The target was a bacterial protein containing an SCP2 domain, a fold often associated with lipid binding. Its sequence was: MSELTARDVIMRMPEAFQPDKAQGVNATIQYSLTGEGGGDWYIVIAEGTCSVHEGRAEKADVTLTMDARDFVDIATGKLDAMKAFMSGKLKVSGNMMLATRLTSFFRMG

The binder was a nanobody, and its starting sequence was: QVQLQESGGGLVQAGGSLRLSCAASGSLSSFYFWTWYRQAPGKQREWVATMSSDDPPLYASSVEGRFTLSRDNAKNTVYLQMNSLKPEDTAVYYCNLQQGGTQYWGQGTQVTVSS

Predicted starting complex, target first:
Amino acid sequence: MSELTARDVIMRMPEAFQPDKAQGVNATIQYSLTGEGGGDWYIVIAEGTCSVHEGRAEKADVTLTMDARDFVDIATGKLDAMKAFMSGKLKVSGNMMLATRLTSFFRMG
Amino acid sequence: QVQLQESGGGLVQAGGSLRLSCAASGSLSSFYFWTWYRQAPGKQREWVATMSSDDPPLYASSVEGRFTLSRDNAKNTVYLQMNSLKPEDTAVYYCNLQQGGTQYWGQGTQVTVSS
């Protein structure tokens, strides 16, 4: 099995999206991933759909900043998202409540 | 199964203090997070403060320096000491416990700060 990259994970997020878990959510989520394999992507959740876009959004409801490898570890269950936040590995700007719900919107794996 | 009961809310004048309590009944795991959120009328619920079983508290910038989160492990209770209260602190305050991938919520306690 080849190693997952941050790009692999984020580009697959629309396929993993669970509309029933995100009912009523209309939000733009900016990912600012640092380090090797990093970059900027944003996710738009609207009307039960999810799309991914490369680059920086004009306006984001929440911005998540972390090392790209930590992002992959969170997405694969190797690192708890709240523990990452408490330790400073995950920085959150904006809607913190939305940020705590994000992992529930997407199927793990 | 964990149930949470908040208490300590009420009416207070600006500049005053209140201490909120949140008591957990049931089994706490070895690693958990206590969080307070608040929701003012017509606004989205916002994060106030969090502590873990192992980590010191973190606070939202709007309350840092005025609010203090602490716990009494013998009573499975977390406290939010709120000093120098402002009218904009008026909200229903909700206790949240997260352990084992599950979140538990209290029913909330009203805090009203009059000018």
């Amino acid at each position: 099995m080849s190693e997952l990259t941050a790009r692999d994970v984020i580009m697959r997020m629309p396929e993993a999206f669970q509309p029933d878990k995100a009912q009523g959510v209309n939000a733009t989520i900016q990912y600012s991933l640092t380090g090797e394999g990093g970059g900027d992507w944003y996710i738009v959740i609207a009307e039960g759909t999810c799309s991914v876009h490369e680059g920086r959004a004009e306006k984001a409801d929440v911005t998540l900043t972390m090392d790209a490898r930590d992002f992959v570890d969170i997405a694969t269950g190797k690192l708890d998202a709240m523990k990452a936040f408490m330790s400073g590995k995950l920085k959150v700007s904006g809607n913190m409540m939305l940020a705590t719900r994000l992992t529930s919107f997407f199927r793990m794996g | 199964q964990v149930q949470l009961q908040e208490s300590g809310g009420g009416l207070v004048q600006a500049g005053g203090s209140l201490r909120l309590s949140c008591a957990a009944s049931g089994s706490l795991s070895s690693f958990y997070f206590w969080t307070w959120y608040r929701q003012a009328p017509g606004k989205q619920r916002e994060w106030v403060a969090t502590m873990s079983s192992d980590d010191p508290p973190l606070y939202a910038s709007s309350v840092e320096g005025r609010f203090t989160l602490s716990r009494d492990n013998a009573k499975n209770t977390v406290y939010l000491q709120m000093n120098s209260l402002k009218p904009e602190d008026t909200a229903v305050y909700y206790c949240n416990l997260q352990q084992g991938g599950t979140q538990y919520w209290g029913q909330g306690t009203q805090v009203t700060v009059s000018s």

The site on the target was largely helical and rich in methionine. Met82, Lys83, Phe85, Met86, Met96, Met97, Thr100, Arg101 and Ser104 lay in helices, and Asp80 and Gly94 in loops. Residues are numbered sequentially along each chain, without an antibody numbering scheme. All structures and binding outcomes described here came from computation, and none was measured.

In the starting model, the binder's CDR1 lay against the target's Met82, Lys83 and Met86, and its CDR2 against Lys83 and Met86. From the binder's framework, Tyr37, Arg45 and Trp105 gathered around the target's Met97, while Trp47 met Phe85 and Met96. Each mutant was made from the running best, initially this design, and compared with it.

The first mutant changed the binder's Gly101 to Asp in CDR3, where the glycine had no lasting contact with the target. With this substitution, the predicted association seemed to hold. The mutant could not be placed reliably on the target, however, so the tie said little about the aspartate, and glycine was kept.

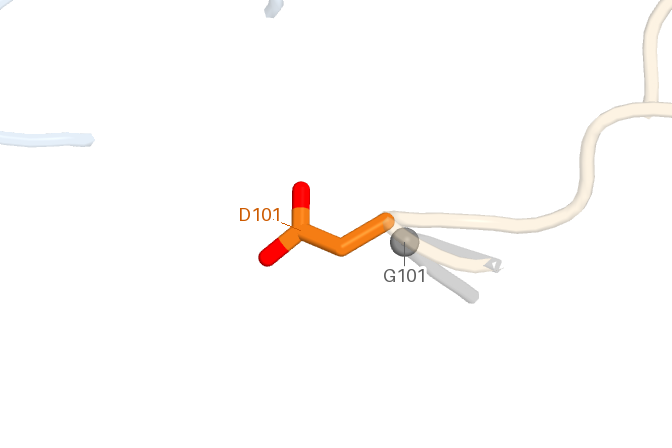
Gly101 to Asp is laid onto the earlier pose with no target residue near enough to draw; in all close-ups, old side chains are gray, new ones orange and target residues blue. The close-ups each come from a single predicted structure, whose polar contacts are dashed; the text goes by what most predictions agree on, which may be fewer bonds.

In CDR1, Phe31 to Asp replaced a ring that rested against the target's Lys83. Following this change, the target was predicted to be bound better than by the running best. Asp31 formed a salt bridge with Lys83, while the binder's Asp55 lost its own bridge to that lysine. A carboxylate may have suited the charged side chain better than a ring did, although one bridge had only been traded for another. Asp31 was carried forward.

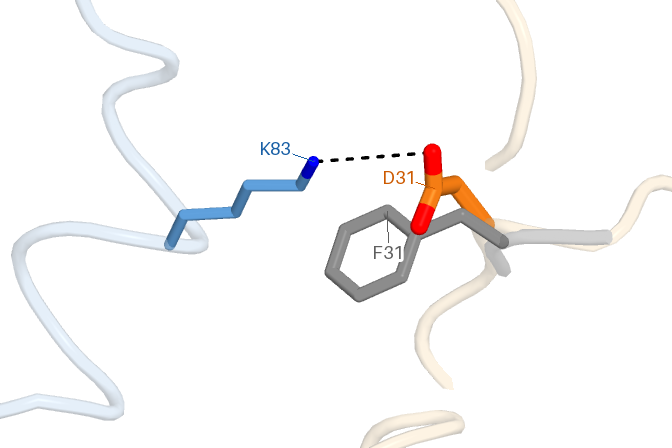
Phe31 to Asp is shown with the target's Lys83.

Phe33 to His, also in CDR1, altered a residue that lay against the target's Met82, Lys83 and Met86. The substitution probably left the binder binding far less tightly, according to the prediction. No dependable pose emerged. In this version of the binder, a smaller and more polar ring may have covered the methionines poorly, and phenylalanine stayed.

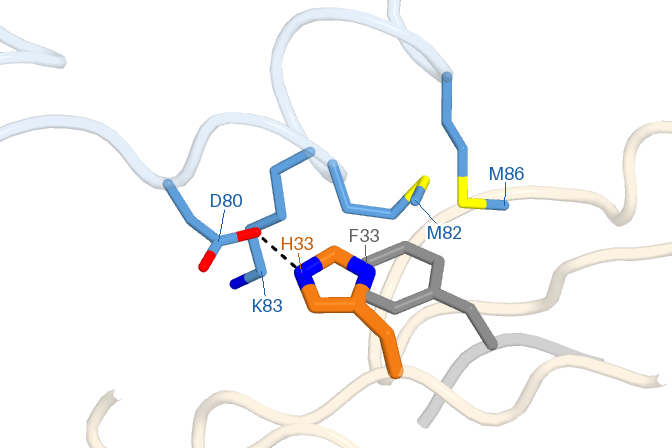
Phe33 to His is shown with the target's Asp80, Met82, Lys83 and Met86.

Phe33 to Leu exchanged the same ring, with the same partners, for a branched aliphatic side chain. Carrying leucine, the binder formed a modelled interaction much weaker than that of the running best. Its placement was again uncertain, and the mutant was set aside. Hydrophobicity alone apparently did not suffice here, perhaps because leucine lacked the flat face and reach of the ring.

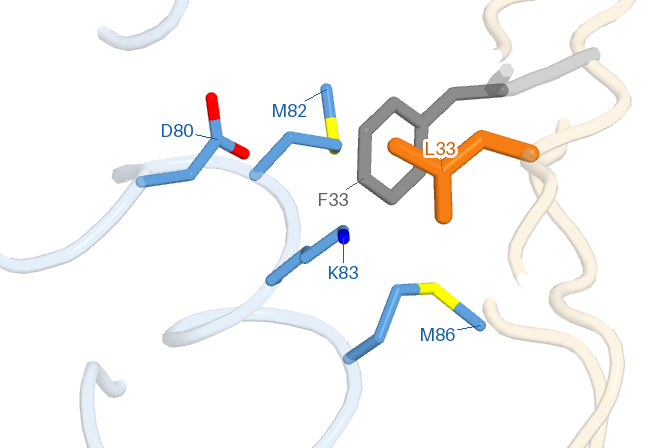
Phe33 to Leu is shown with the target's Asp80, Met82, Lys83 and Met86.

In CDR2, Asp55 to Glu lengthened an acidic side chain that by now only leaned on the target's Met86. With glutamate, the computed complex seemed about as tightly bound. Glu55 made the same contact and gained no salt bridge, so the extra methylene appeared to add nothing useful. Asp55 was retained.

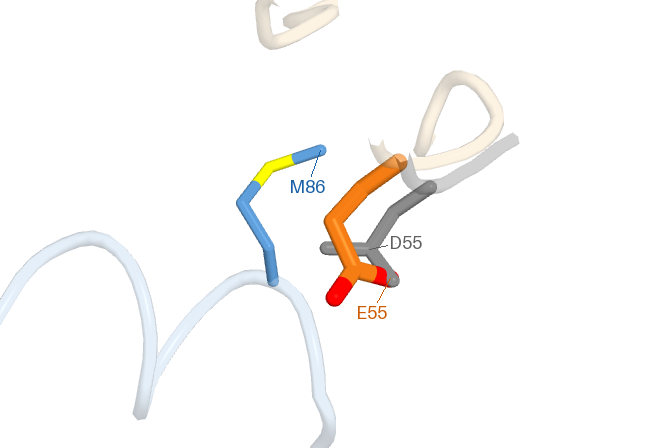
Asp55 to Glu is shown with the target's Met86.

Phe33 to Tyr added a hydroxyl to the binder's ring beside the target's Met82, Lys83 and Met86. With tyrosine, the modelled association seemed to stay level. Tyr33 kept against both methionines and made hydrogen bonds to the target's Asp80 and the backbone of Lys83. Such bonds replace ones made with water, which may explain why they brought no net gain. The running best was unchanged.

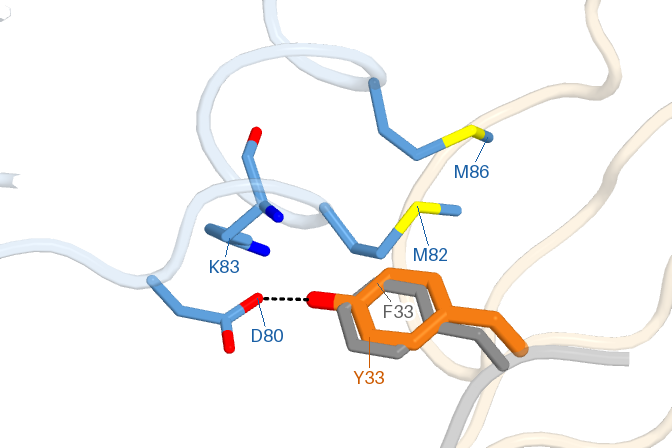
Phe33 to Tyr is shown with the target's Asp80, Met82, Lys83 and Met86.

The next mutant combined Pro56 to Thr with Leu58 to Gly in CDR2. The proline had only grazed the target's Met86, whereas the leucine lay against both Phe85 and Met86. Following the pair, the target was expected to be bound better than by the running best. Thr56 and Gly58 each just brushed Met86, and the binder's Phe33 now reached Asp80. The salt bridge from Asp31 disappeared, as did the contact between Asp55 and Met86.

With more contacts lost than gained, the new interface offered no simple explanation. A less bulky, more flexible loop may have let the binder settle differently. Neither substitution could be credited alone, and both were carried forward.

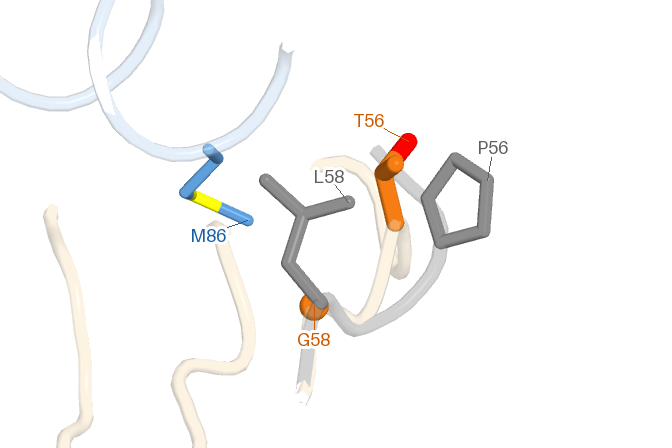
Leu58 to Gly and Pro56 to Thr are shown with the target's Met86, the old binder laid onto the new pose.

Phe33 to Glu put an acid in place of the ring, which now touched the target's Asp80, Met82, Lys83 and Met86. The prediction was that this probably left the binder holding the target far less tightly. The model gave no trustworthy arrangement of the two proteins. Although Lys83 offered a positive charge, a carboxylate here would plausibly have been repelled by Asp80 and poorly accommodated by the methionines. The substitution was dropped.

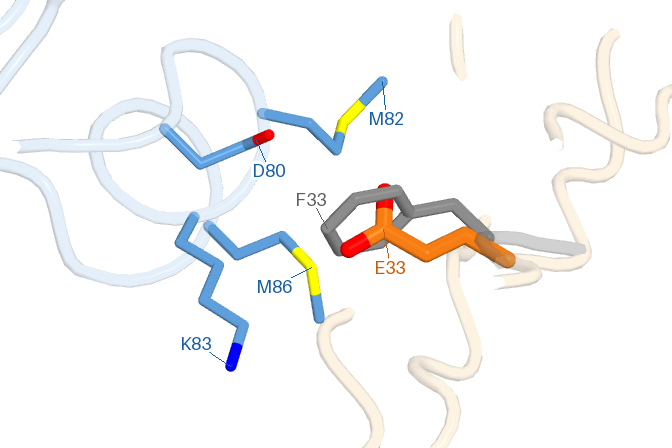
Phe33 to Glu is laid onto the earlier pose, with the target's Asp80, Met82, Lys83 and Met86.

Pro57 to Thr removed the remaining proline of CDR2, which had only a glancing contact with the target's Met86. Carrying it, the binder formed an interaction computed to be stronger than that of the running best. Thr57 itself remained marginal, but the neighbouring Thr56 now settled against Met86. Because proline restricts the backbone, the benefit likely came from freeing the loop. Thr57 joined the running best.

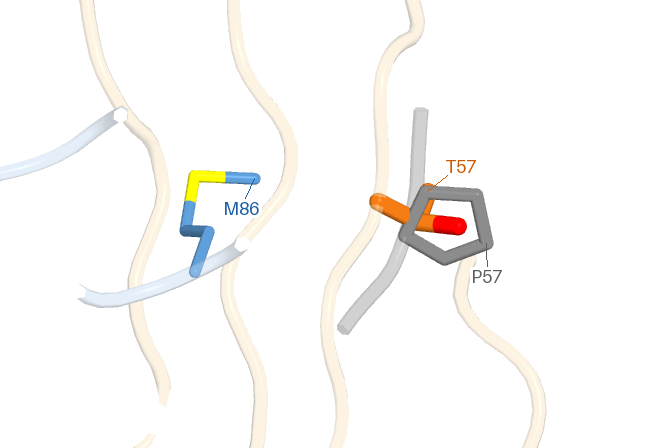
Pro57 to Thr is shown with the target's Met86.

Phe33 to His was then tried in this background, where the phenylalanine lay against the target's Asp80, Met82, Lys83 and Met86. With histidine, the overall complex seemed more tightly bound in the model. His33 made a hydrogen bond to Asp80 and stayed against Met82 and Lys83. It gave up Met86, and Thr56 also eased away from that methionine.

The same substitution had earlier been predicted to do great harm, and only positions 56 to 58 had changed since. The remodelled CDR2 presumably allowed a pose in which the imidazole could pair with Asp80 while still offering a flat face to Met82. His33 was carried forward.

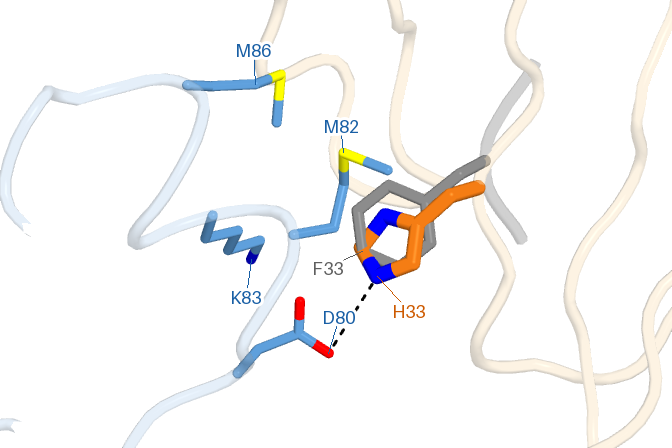
Phe33 to His is shown in the later background with the target's Asp80, Met82, Lys83 and Met86.

Gly58 to Trp placed the largest side chain at a CDR2 position that only skimmed the target's Met86. With tryptophan, the predicted association seemed to deteriorate sharply. The mutant had no reliable pose. An indole may have crowded the helix bearing Met86, or the loop may have needed the backbone freedom of glycine, which was kept.

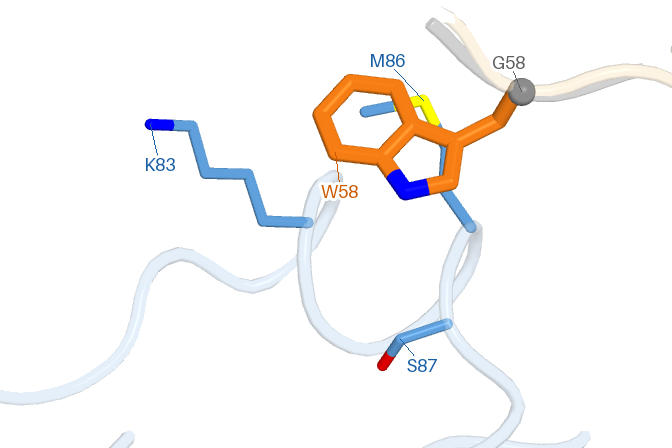
Gly58 to Trp is laid onto the earlier pose, with the target's Lys83, Met86 and Ser87.

His33 to Trp was paired with Thr56 to Asn. The binder's histidine had bonded to Asp80 and rested on Met82 and Lys83, while its threonine lightly touched Lys83 and Met86. Following both changes, the target was predicted to be bound far worse than by the running best. The binding geometry was left uncertain. Tryptophan may have been too large to take over the bond to Asp80, but the asparagine could also have contributed, and neither was adopted.

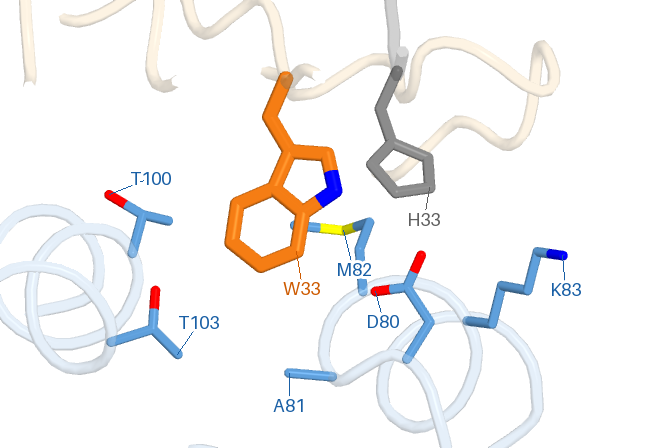
His33 to Trp is shown with nearby target residues, including Asp80, Met82, Lys83 and Thr100.

Ser52 to Gly stripped a small CDR2 side chain that made only faint contact with the target's Lys83 and Met86. In the model, this probably left the binder binding much less tightly. Gly52 had no persistent contact with the target, yet so small a loss hardly accounted for the result. The serine, which was retained, may have helped to hold its loop in shape.

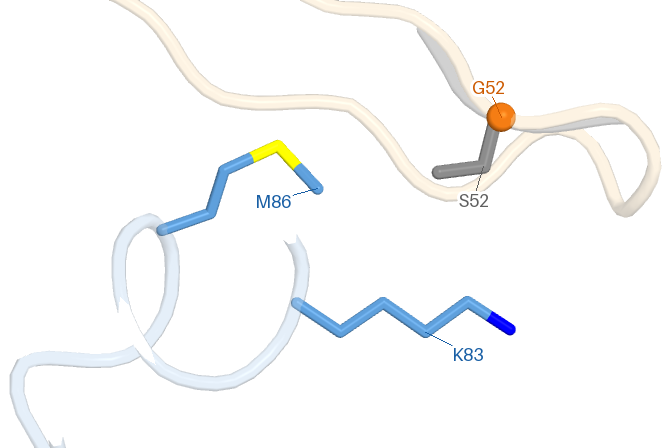
Ser52 to Gly is shown with the target's Lys83 and Met86.

Asp31 to Phe restored the original CDR1 residue, at a point when the aspartate no longer had a regular partner on the target. Carrying phenylalanine, the binder formed a predicted interaction that roughly matched that of the running best. Phe31 lay against the target's Asp80, and the binder's Thr56 came against Lys83. The aspartate's early advantage had apparently faded along with its salt bridge, but with no gain from reverting, Asp31 stayed.

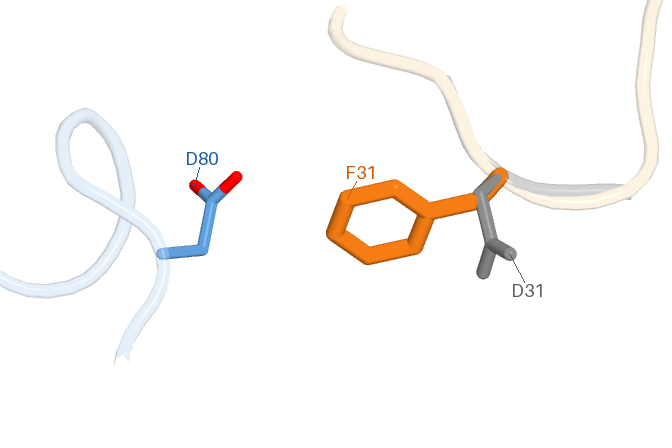
Asp31 to Phe is shown with the target's Asp80.

Thr50 to Val swapped a hydroxyl for a methyl group on a CDR2 residue that sat against the target's Met82 and Met86. With valine, the computed complex seemed far more loosely bound. Val50 touched the same methionines, so the contacts did not explain the loss. Since the two side chains are nearly alike in shape, the hydroxyl may have served a structural purpose within the binder. Thr50 was kept.

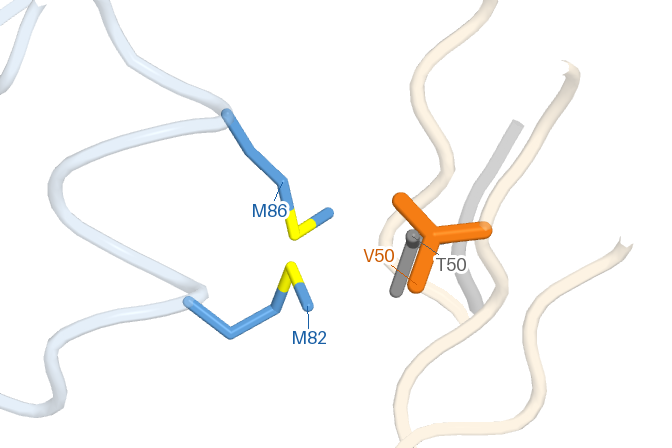
Thr50 to Val is shown with the target's Met82 and Met86.

Gly101 to Asp was revisited, with the CDR3 glycine now just within reach of the target's Ser104. With aspartate, the modelled association seemed to hold steady. Asp101 rested against Ser104 without gaining a hydrogen bond or salt bridge. Such a peripheral contact was probably worth little, and the running best stood.

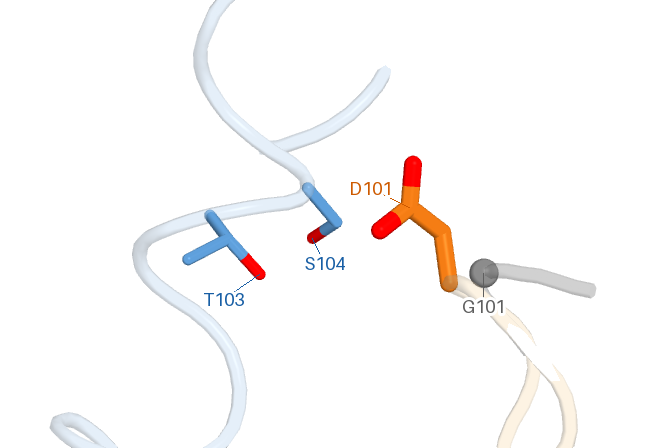
Gly101 to Asp is shown with the target's Thr103 and Ser104.

His33 to Phe was combined with Asp54 to Ser in CDR2. The histidine had bonded to the target's Asp80 while touching Met82 and Lys83, and the aspartate formed a salt bridge with Lys83. Following these substitutions, the target was expected to be bound much worse than by the running best. No convincing pose was found. Removing the groups that paired with both charged residues was a plausible cause, though the blame could not be apportioned. Both were discarded.

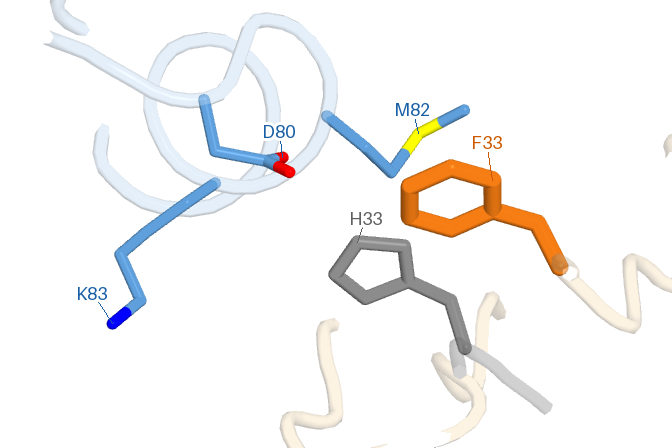
His33 to Phe is shown with the target's Asp80, Met82 and Lys83.

Thr57 to Val made a nonpolar residue of one that scarcely met the target's Met86. By the prediction, this probably left the binder binding just as tightly. Val57 was equally marginal in the interface and was not adopted. The hydroxyl seemed dispensable here, in contrast to that at position 50.

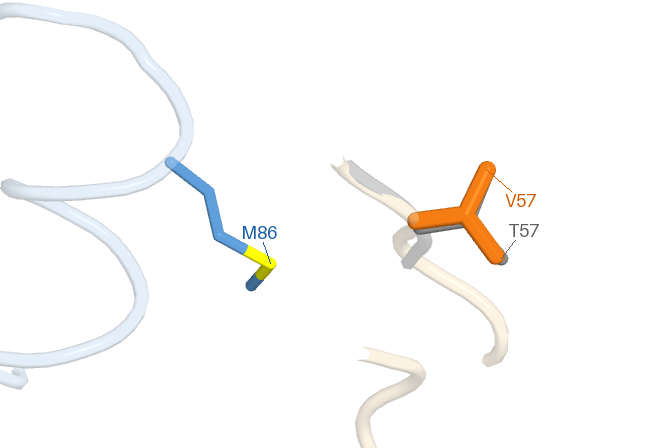
Thr57 to Val is shown with the target's Met86.

Thr57 to Arg introduced a long, positive side chain at the same fringe of the target's Met86. Carrying arginine, the binder formed a computed interaction on a par with that of the running best. Arg57 also only brushed Met86, and threonine remained. That three such different residues fared alike suggested that the earlier gain had come from removing proline.

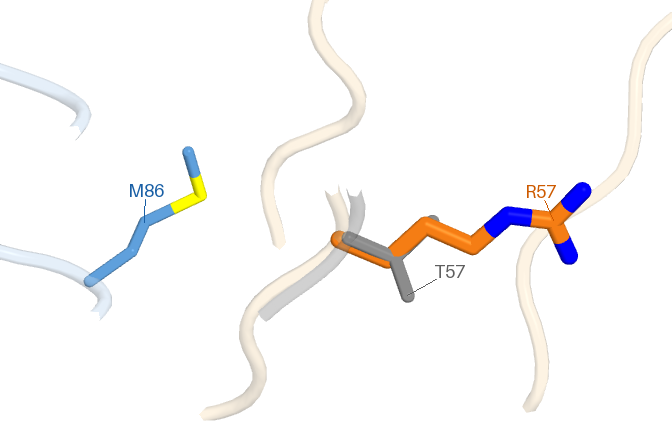
Thr57 to Arg is shown with the target's Met86.

The best design overall carried Phe31 to Asp, Phe33 to His, Pro56 to Thr, Pro57 to Thr and Leu58 to Gly. It was predicted to bind far better than the starting design, with a confidently modelled interface. Its sequence was: QVQLQESGGGLVQAGGSLRLSCAASGSLSSDYHWTWYRQAPGKQREWVATMSSDDTTGYASSVEGRFTLSRDNAKNTVYLQMNSLKPEDTAVYYCNLQQGGTQYWGQGTQVTVSS

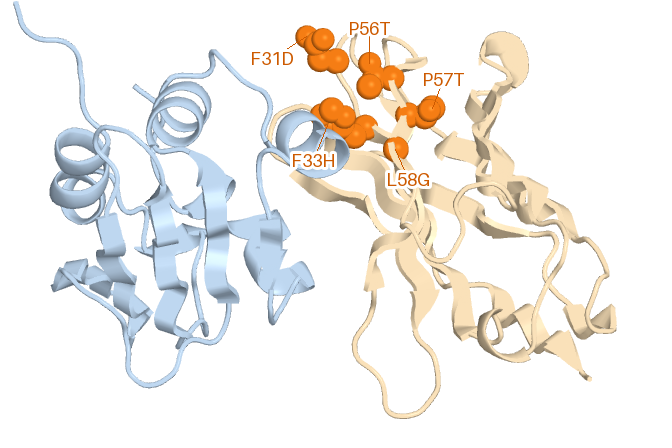
The final complex is shown with the target in pale blue, the binder in pale orange and the side chains that differ from the start as orange spheres.

The predictions favored a binder that covered the target's methionines and paired with the charges beside them. At position 33 they preferred a modest ring, best of all histidine bonded to the target's Asp80, though only once CDR2 had been remodelled. The binder's Asp54 supplied an acid for Lys83, and Thr50 a small, hydroxyl-bearing side chain against Met82 and Met86. Other contacts persisted without being tested by substitution: Trp47 on the target's Phe85, and Tyr37, Arg45 and Trp105 around Met97. The binder's Gln103, also untested, made hydrogen bonds to Thr100 and its backbone.

In CDR2, the predictions favored keeping Ser52, with threonine at 56 alongside glycine at 58, and a residue other than proline at 57. Positions 31 and 101 tolerated the alternatives tried in the final design, as 55 had earlier. The models argued against leucine or glutamate at 33, valine at 50, glycine at 52 and tryptophan at 58, and against giving up His33 and Asp54 together.